# Designing a minibinder for a Methanocorpusculaceae methanol dehydrogenase activator

The target is the methanol dehydrogenase activator from Methanocorpusculaceae.

Target sequence: MPIIYDTPRLKISTKPVHLPNGFDREYLFVEPVPAVCILPTDEHFVYLIRQYRAVIDSYIYEVPAGGMEPEDTDPVVAARRELAEEAKFFAEELIPRGFVYSSPGFCTEKLWLYEARGLSLCDTYCCDEDEIIEVVRVKKEEALQMAIDGRICDAKTIALLMRSLL

Starting minibinder: HRGEIRAELRRLLRRLQRVAAAAKSPANRRLAQAFIAAAQRVLRRLDDDDDDDGDDDEEEIRYLRRVVNQFTAYIKEAEAQ

Backbone model:
């Protein structure tokens, strides 16, 4: 079984798969750790981040998101961590919104989805090195329109907007 | 009211300190430490008020209740893992 890349957080390999229709085919498997995504909301707004993505060399609008640590047995603590780190919020409630797969054609990544409510600013994460992430407050109706017209092009963000606001 | 909230926050701070001590990853320890710092700031604000009783402001009590709820929810989740 050829392993291309193997770290604690990401494994990449090729594997033969016997398909349910009887055929055999080699597949690329990209196996990252599971991740969490959090839509912070209040009565009128959602809070997105504008983040630089080096792989596509672009800034895009996203929800706060990040990978689980090995000790995270329930995604909810990882969700609180990523919310605080990327959006600078504590929240009273993290409401589960299910999960999505990122790119199931070759990637096993599960993204656990949460909506966060009862927000307060967490100012104890001060770091100038985070300049490539900006928090953006957007009216709920505008965020939905941005998802409809393509100004939001991140799939997990669109999914969370649909599941939380509709 | 404020006195009860202050006592509850002190109890939550002790639990937060245990959560931080038990955290196995640096990232989860930093999260617990962020909550500890927030709890200490709120307690300091409560201790630094004039001790005038005329300011059981409805808005202030709602804010304090939200803070307690945030800390309580996090602590329960962290203690469970």
């Amino acid at each position: 079984m050829p392993i291309i890349y193997d770290t604690p957080r990401l494994k990449i390999s090729t594997k033969p798969v016997h398909l349910p229709n009887g055929f055999d085919r080699e597949y690329l498997f990209v196996e990252p750790v599971p991740a969490v995504c959090i839509l912070p909301t209040d009565e009128h707004f959602v809070y997105l981040i504008r983040q630089y993505r080096a792989v596509i060399d672009s800034y895009i609008y996203e929800v706060p998101a990040g990978g689980m640590e090995p000790e995270d047995t329930d995604p909810v603590v990882a969700a609180r961590r990523e919310l605080a780190e990327e959006a600078k919020f504590f929240a009273e409630e993290l409401i589960p919104r299910g999960f999505v797969y990122s790119s199931p054609g070759f990637c096993t990544e599960k993204l656990w989805l949460y909506e966060a409510r009862g927000l307060s600013l967490c100012d104890t994460y001060c770091c100038d090195e985070d300049e490539i992430i900006e928090v953006v407050r957007v009216k709920k109706e505008e965020a939905l329109q941005m998802a409809i017209d393509g100004r939001i092009c991140d799939a997990k963000t669109i999914a969370l907007l649909m599941r939380s606001l509709l | 009211h404020r006195g009860e909230i202050r006592a509850e926050l002190r109890r939550l701070l002790r639990r937060l300190q245990r959560v931080a001590a038990a955290a196995k990853s640096p990232a989860n320890r930093r999260l617990a430490q962020a909550f500890i710092a927030a709890a200490q700031r709120v307690l300091r604000r409560l201790d630094d008020d004039d001790d005038d009783d005329g300011d059981d402001d409805e808005e202030e009590i709602r804010y304090l209740r939200r803070v307690v709820n945030q800390f309580t929810a996090y602590i329960k989740e962290a203690e469970a893992q």

Every structure here is modelled, and every gain, loss or lack of effect is a computed estimate rather than a measurement.

## Design 1: Glu20, His38 and Ile70

The binder takes glutamate in place of Ala20, histidine in place of Ala38 and isoleucine in place of Gln70. The calculation favors this over the start, making it the incumbent, the best design so far and the base for further substitutions.

Ile70, on binder helix 3, gives up glutamine's hydrogen bonds to target Ser120 and the Gly118 backbone but still packs against the target's Phe90–Glu92 strand. His38 meets target Phe90 as alanine did, Glu20 makes no lasting contact, and binder Arg66 gains a salt bridge to target Glu92. A hydrophobic side chain plausibly suits the aromatic patch, though no single substitution can take the credit.

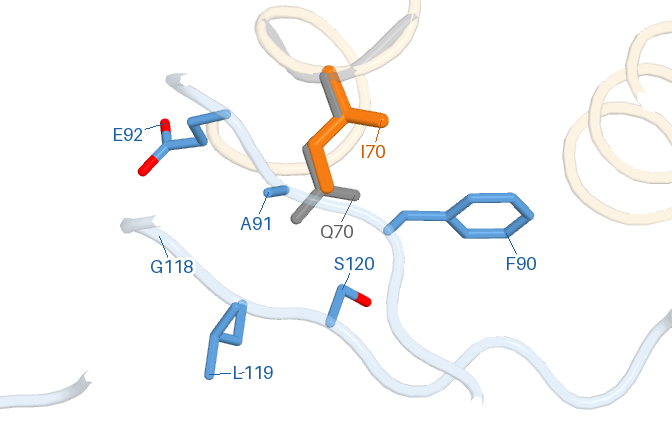
Isoleucine (orange) in place of Gln70 (gray), with target residues in blue, including Phe90, Glu92 and Ser120. Throughout, dashed lines are the polar contacts of just the one model drawn; the text follows the consensus of the predictions, so the two can differ.

## Design 2: Met30, Leu70 and Ser81

Methionine in place of Arg30, leucine in place of Ile70 and serine in place of Gln81 are predicted to destabilize the complex greatly. Met30 and Leu70 keep their predecessors' target partners. The shorter Ser81, however, loses the hydrogen bond to the target's Thr73 backbone and hardly reaches Val77. Binder Ala34 and Ala37 also lose contacts with the target's Thr124–Tyr125 loop, so the cost may be shared.

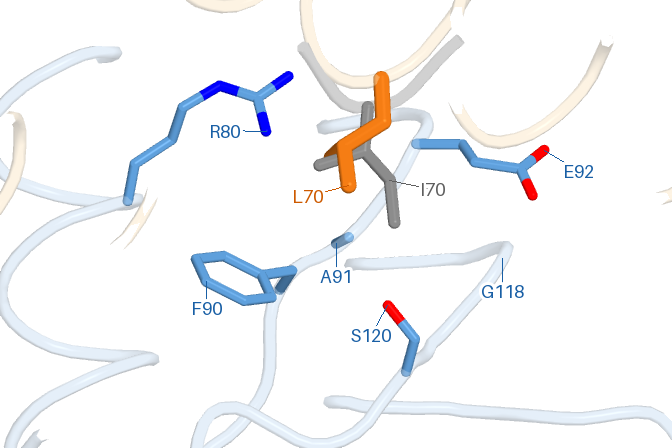
Leucine in place of Ile70, near target Phe90, Ala91 and Glu92.

## Design 3: Ser28, Val34 and His70

The calculation strongly disfavors serine in place of Asn28, valine in place of Ala34 and histidine in place of Ile70. No reliable binding mode emerges. In the incumbent, Asn28 hydrogen-bonds to target Glu71, Asp72 and Arg81, a network serine may be too short to span, but the other substitutions could matter as much.

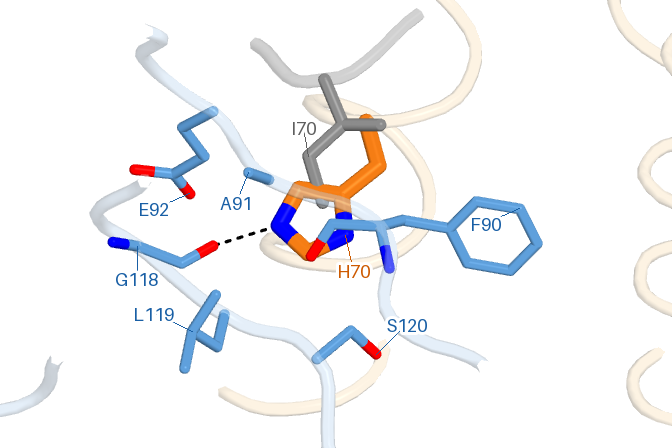
Histidine in place of Ile70, near target Phe90, Ala91 and Glu92.

## Design 4: Thr25, Phe31 and Asn38

With threonine in place of Ser25, phenylalanine in place of Leu31 and asparagine in place of His38, the design is disfavored by the calculation. Thr25 preserves the hydrogen bonds to target Glu71, and Asn38 still meets target Phe90. Phe31, on binder helix 2, extends beyond leucine's partners, target Arg80 and Arg81, to Ala84, Phe90 and Tyr125. The ring may crowd the site, since the broader contact brings no net benefit.

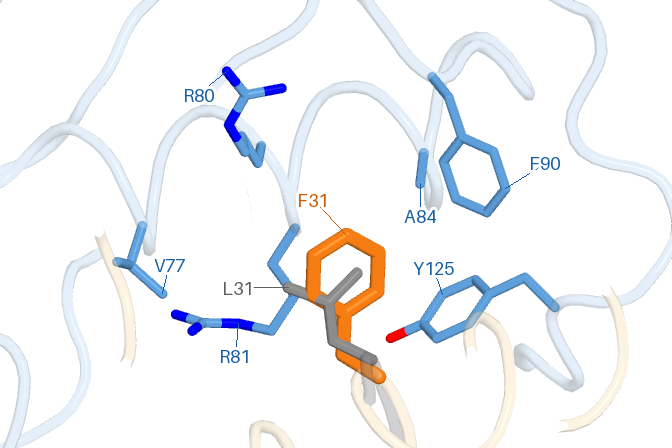
Phenylalanine in place of Leu31, among target Arg80, Arg81, Ala84, Phe90 and Tyr125.

## Design 5: Pro14 and Ser72

Proline in place of Arg14 and serine in place of Thr72 leave predicted stability about the same, and the incumbent stays. Neither position engages the target. Proline usually disrupts helices, so its tolerance in binder helix 1 deserves caution.

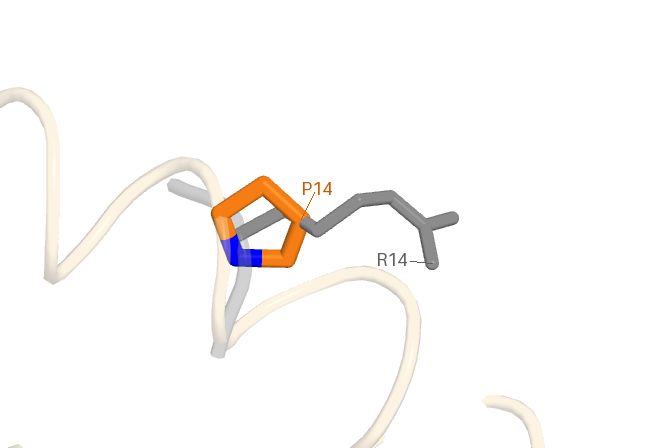
Proline in place of Arg14, with no target residue close enough to draw.

## Design 6: Gly1 and Met61

The calculation is essentially indifferent to glycine in place of His1 and methionine in place of Ile61, so neither is kept. The binder's N-terminus and this part of helix 3 make no persistent target contact before or after.

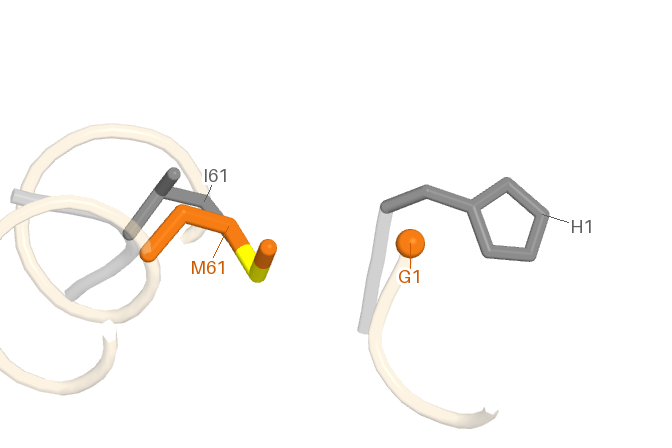
Glycine in place of His1 and methionine in place of Ile61, with no target residue near enough to show.

## Design 7: Glu31 and Ile35

Glutamate in place of Leu31, together with isoleucine in place of Phe35, is heavily disfavored by the calculation. The binder's placement becomes uncertain. Glutamate might seem a natural partner for target Arg80 and Arg81, but leucine probably exploits their nonpolar stems. The simultaneous loss of the ring that meets target Phe90 prevents separating the effects.

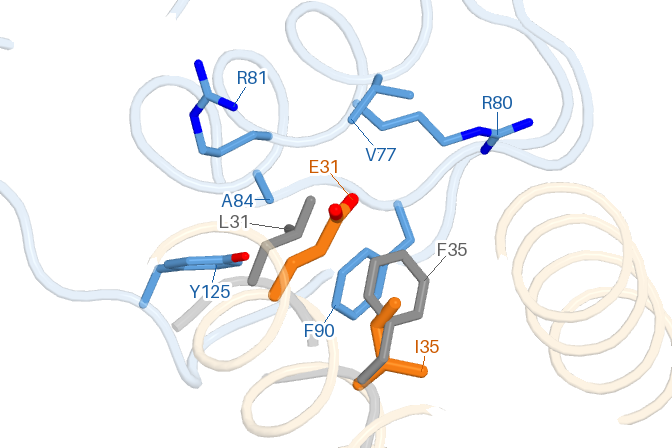
Glutamate in place of Leu31 and isoleucine in place of Phe35, near target Arg80, Arg81 and Phe90.

## Design 8: Tyr34 and Ala35

Putting tyrosine in place of Ala34 and alanine in place of Phe35 is predicted to destabilize the complex severely. Tyr34 reaches target Glu85 and retains Tyr125, but loses the backbone hydrogen bond with target Thr124. Ala35 only grazes target Phe90, and binder Asn28 lets go of target Asp72. New contacts, including a salt bridge from binder Arg30 to target Glu85, apparently cannot compensate.

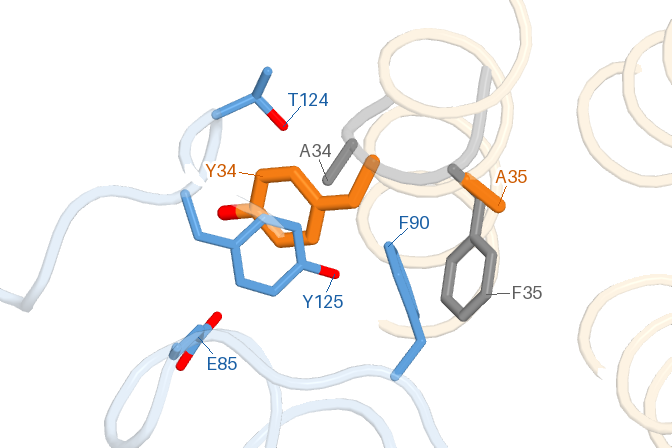
Tyrosine in place of Ala34 and alanine in place of Phe35, beside target Glu85, Phe90, Thr124 and Tyr125.

## Design 9: Glu41 and His81

The calculation disfavors glutamate in place of Arg41 combined with histidine in place of Gln81. Reversing the charge at position 41 removes the salt bridge to target Asp123, a likely source of the penalty. His81 hydrogen-bonds to target Thr73 and Asp74 but leaves Val77, a trade of unknown value.

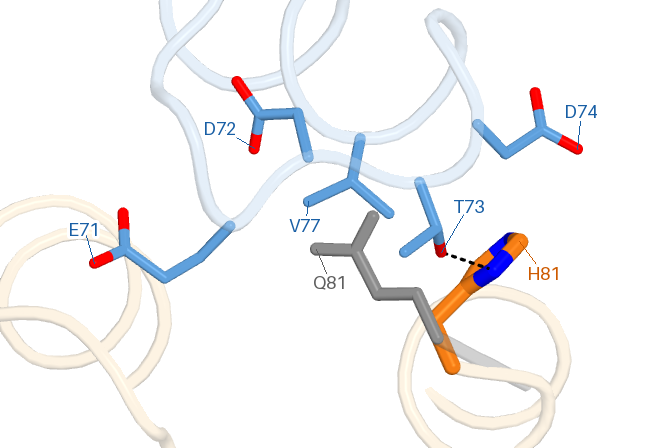
Histidine in place of Gln81, near target Thr73, Asp74 and Val77.

## Design 10: Tyr24, Phe31 and Phe73

Here tyrosine in place of Lys24 and phenylalanine in place of both Leu31 and Ala73 bring a large predicted destabilization. Tyr24 packs against target Glu71 and Asp72, hydrogen-bonding to the latter. Phe73 meets target Glu92, and Phe31 spreads as before. These added contacts do not explain the result, although crowding is possible.

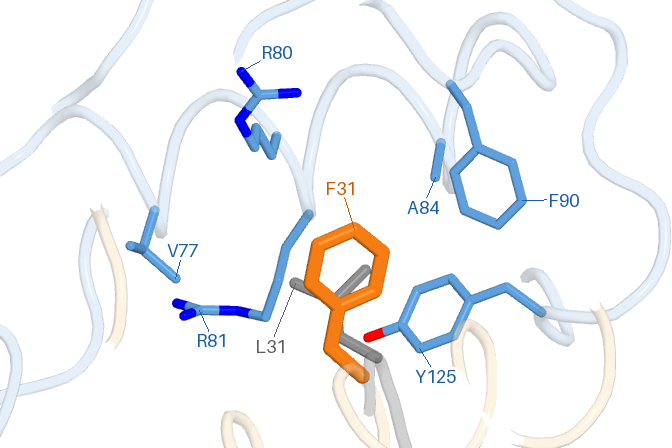
Phenylalanine in place of Leu31, with target Arg80, Arg81, Phe90 and Tyr125.

## Design 11: Ser30, Asn66 and Tyr78

Serine in place of Arg30, asparagine in place of Arg66 and tyrosine in place of Ala78 are sharply disfavored by the calculation. Neutral Asn66 offers target Glu92 a hydrogen bond where arginine made a salt bridge, and binder Asn69 loses its own hydrogen bond to that glutamate. Ser30 largely withdraws from target Tyr125. These losses seem to outweigh Tyr78's packing against target Val77.

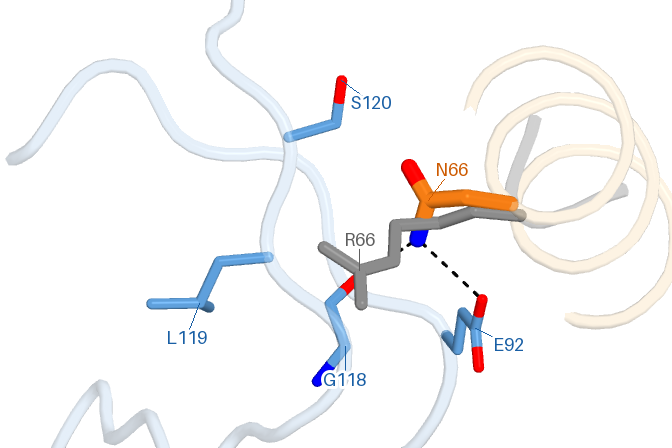
Asparagine in place of Arg66, near target Glu92, Gly118 and Leu119.

## Design 12: Ala67 and Val71

Alanine in place of Val67 and valine in place of Phe71 are predicted to stabilize the complex, and this becomes the incumbent. Neither helix 3 position holds a lasting target contact. Binder Ala34 trades its contact with target Tyr125 for Phe90, but that also happens in design 2, so contacts do not explain the gain. Smaller side chains may let the binder's helices settle differently.

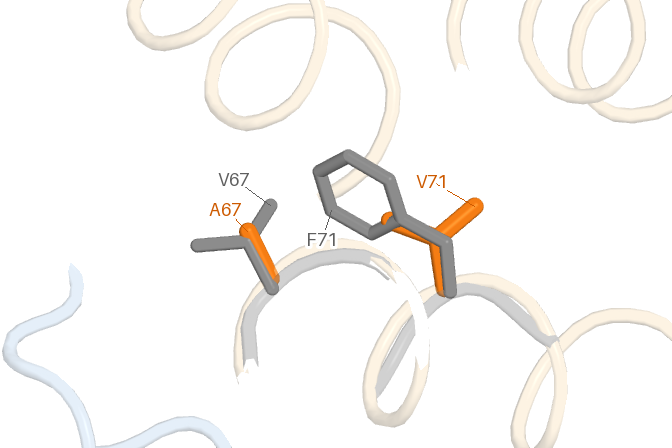
Alanine in place of Val67 and valine in place of Phe71, with no target residue close enough to appear.

## Design 13: Asn24, Gln31 and Ser74

Against the new incumbent, asparagine in place of Lys24, glutamine in place of Leu31 and serine in place of Tyr74 are strongly disfavored by the calculation. No dependable complex is predicted. Lys24 ordinarily rests against target Glu71, while Leu31 and Tyr74 both pack against target Arg80. Making the first shorter, the second polar and the third small plausibly removes too much packing.

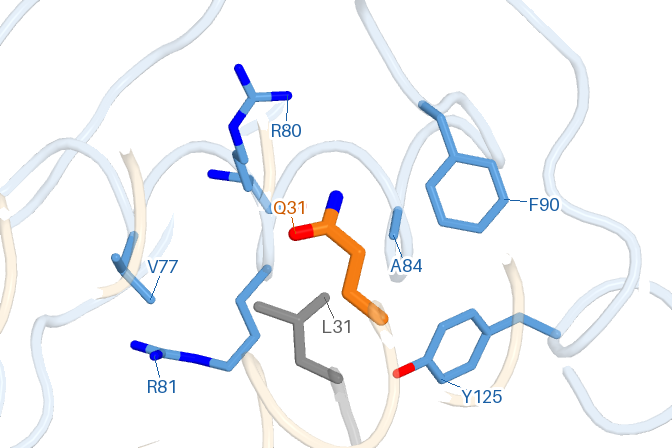
Glutamine in place of Leu31, overlaid on the incumbent's pose near target Arg80 and Arg81.

## Design 14: Leu27, Leu34 and Lys74

A large destabilization is predicted for leucine in place of both Ala27 and Ala34, with lysine in place of Tyr74. The model cannot position this binder with confidence. Ala27 lies against target Glu69, and Ala34 against target Phe90 and Thr124, where leucines may not fit. Lysine would also bring positive charge toward target Arg80.

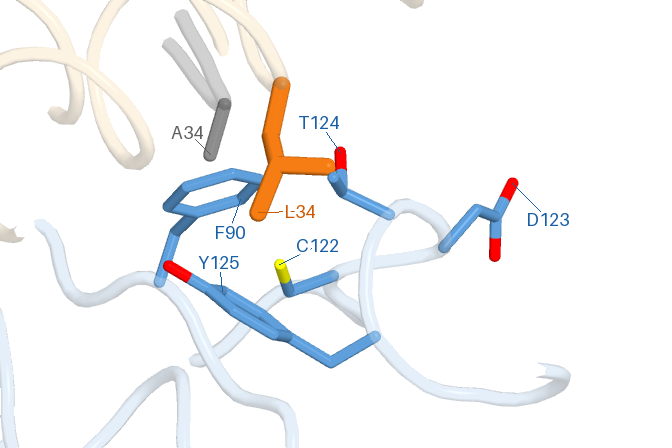
Leucine in place of Ala34, overlaid on the incumbent's pose near target Phe90, Thr124 and Tyr125.

## Design 15: Lys2 and Lys41

Lysine in place of both Arg2 and Arg41 is roughly neutral in the calculation, and the incumbent stands. Position 2 has no regular target partner, while Lys41 preserves the salt bridge to target Asp123. Alongside design 9, this suggests that positive charge matters more than which residue supplies it.

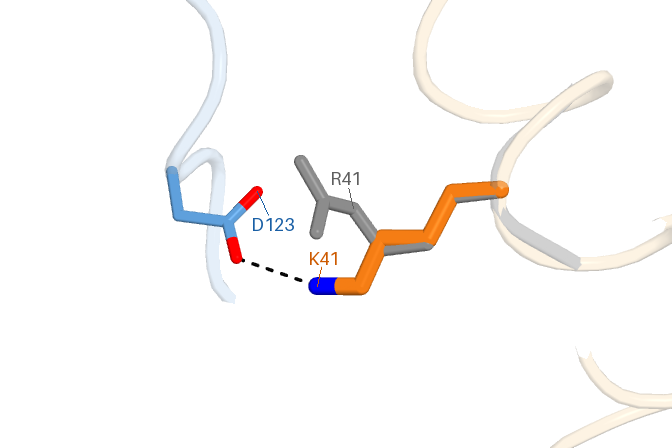
Lysine in place of Arg41, beside target Asp123.

## Design 16: Ala35 and Leu70

Alanine in place of Phe35 plus leucine in place of Ile70 is predicted to destabilize the complex substantially. The binding mode is left unresolved. Both original side chains pack against target Phe90, so removing one ring and reshaping the other contact probably undermines the same patch from different helices.

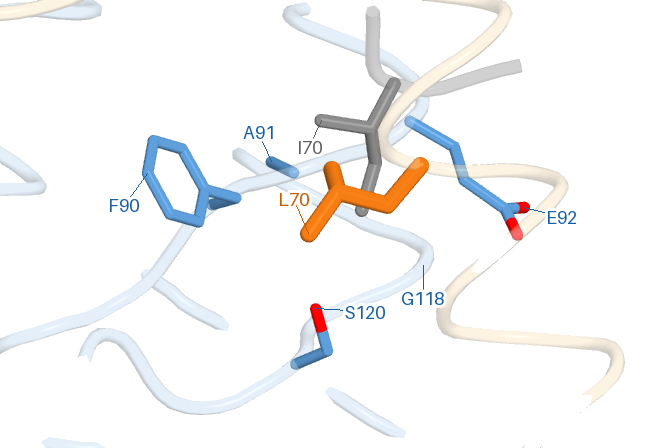
Leucine in place of Ile70, with target Phe90, Ala91 and Glu92.

## What the predictions favor against this target

The best overall is design 12, which carries Glu20, His38, Ala67, Ile70 and Val71. The calculation favors it over the start and models its interface confidently.

Final minibinder: HRGEIRAELRRLLRRLQRVEAAAKSPANRRLAQAFIAHAQRVLRRLDDDDDDDGDDDEEEIRYLRRAVNIVTAYIKEAEAQ

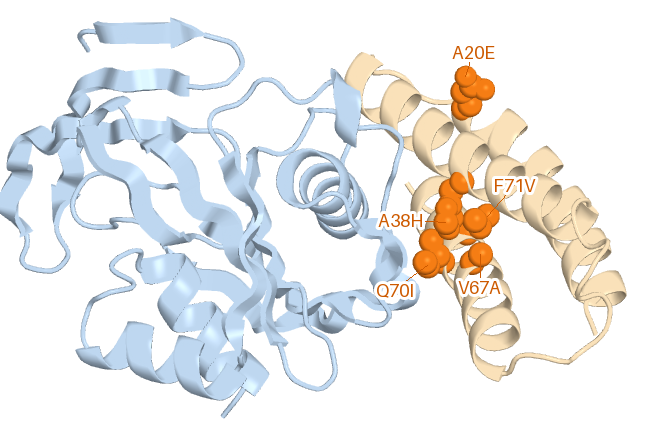
The final complex, with the target pale blue, the binder pale orange and side chains that differ from the start as orange spheres.

Because substitutions come in groups, preferences at single positions remain inferences. The predictions favor nonpolar packing at the center: binder Phe35 and Ile70 against target Phe90, with His38 and a small Ala34 alongside, and binder Leu31 and Tyr74 against target Arg80.

Around this, they favor matched polar groups. Binder Ser25 and Asn28 hydrogen-bond to the target's Glu71 loop, and binder Gln81 reaches the target's Thr73 backbone. Arginine or lysine at binder position 41 suits target Asp123, binder Arg66 and Asn69 engage target Glu92, and binder Glu77 pairs with target Arg80.

The combinations to avoid, according to the calculation, include those that enlarge binder Ala34, make Leu31 polar or aromatic, replace Phe35, Ile70 or Tyr74, or remove the positive charge at 41 or 66. Extra contacts alone are no guarantee of greater predicted stability.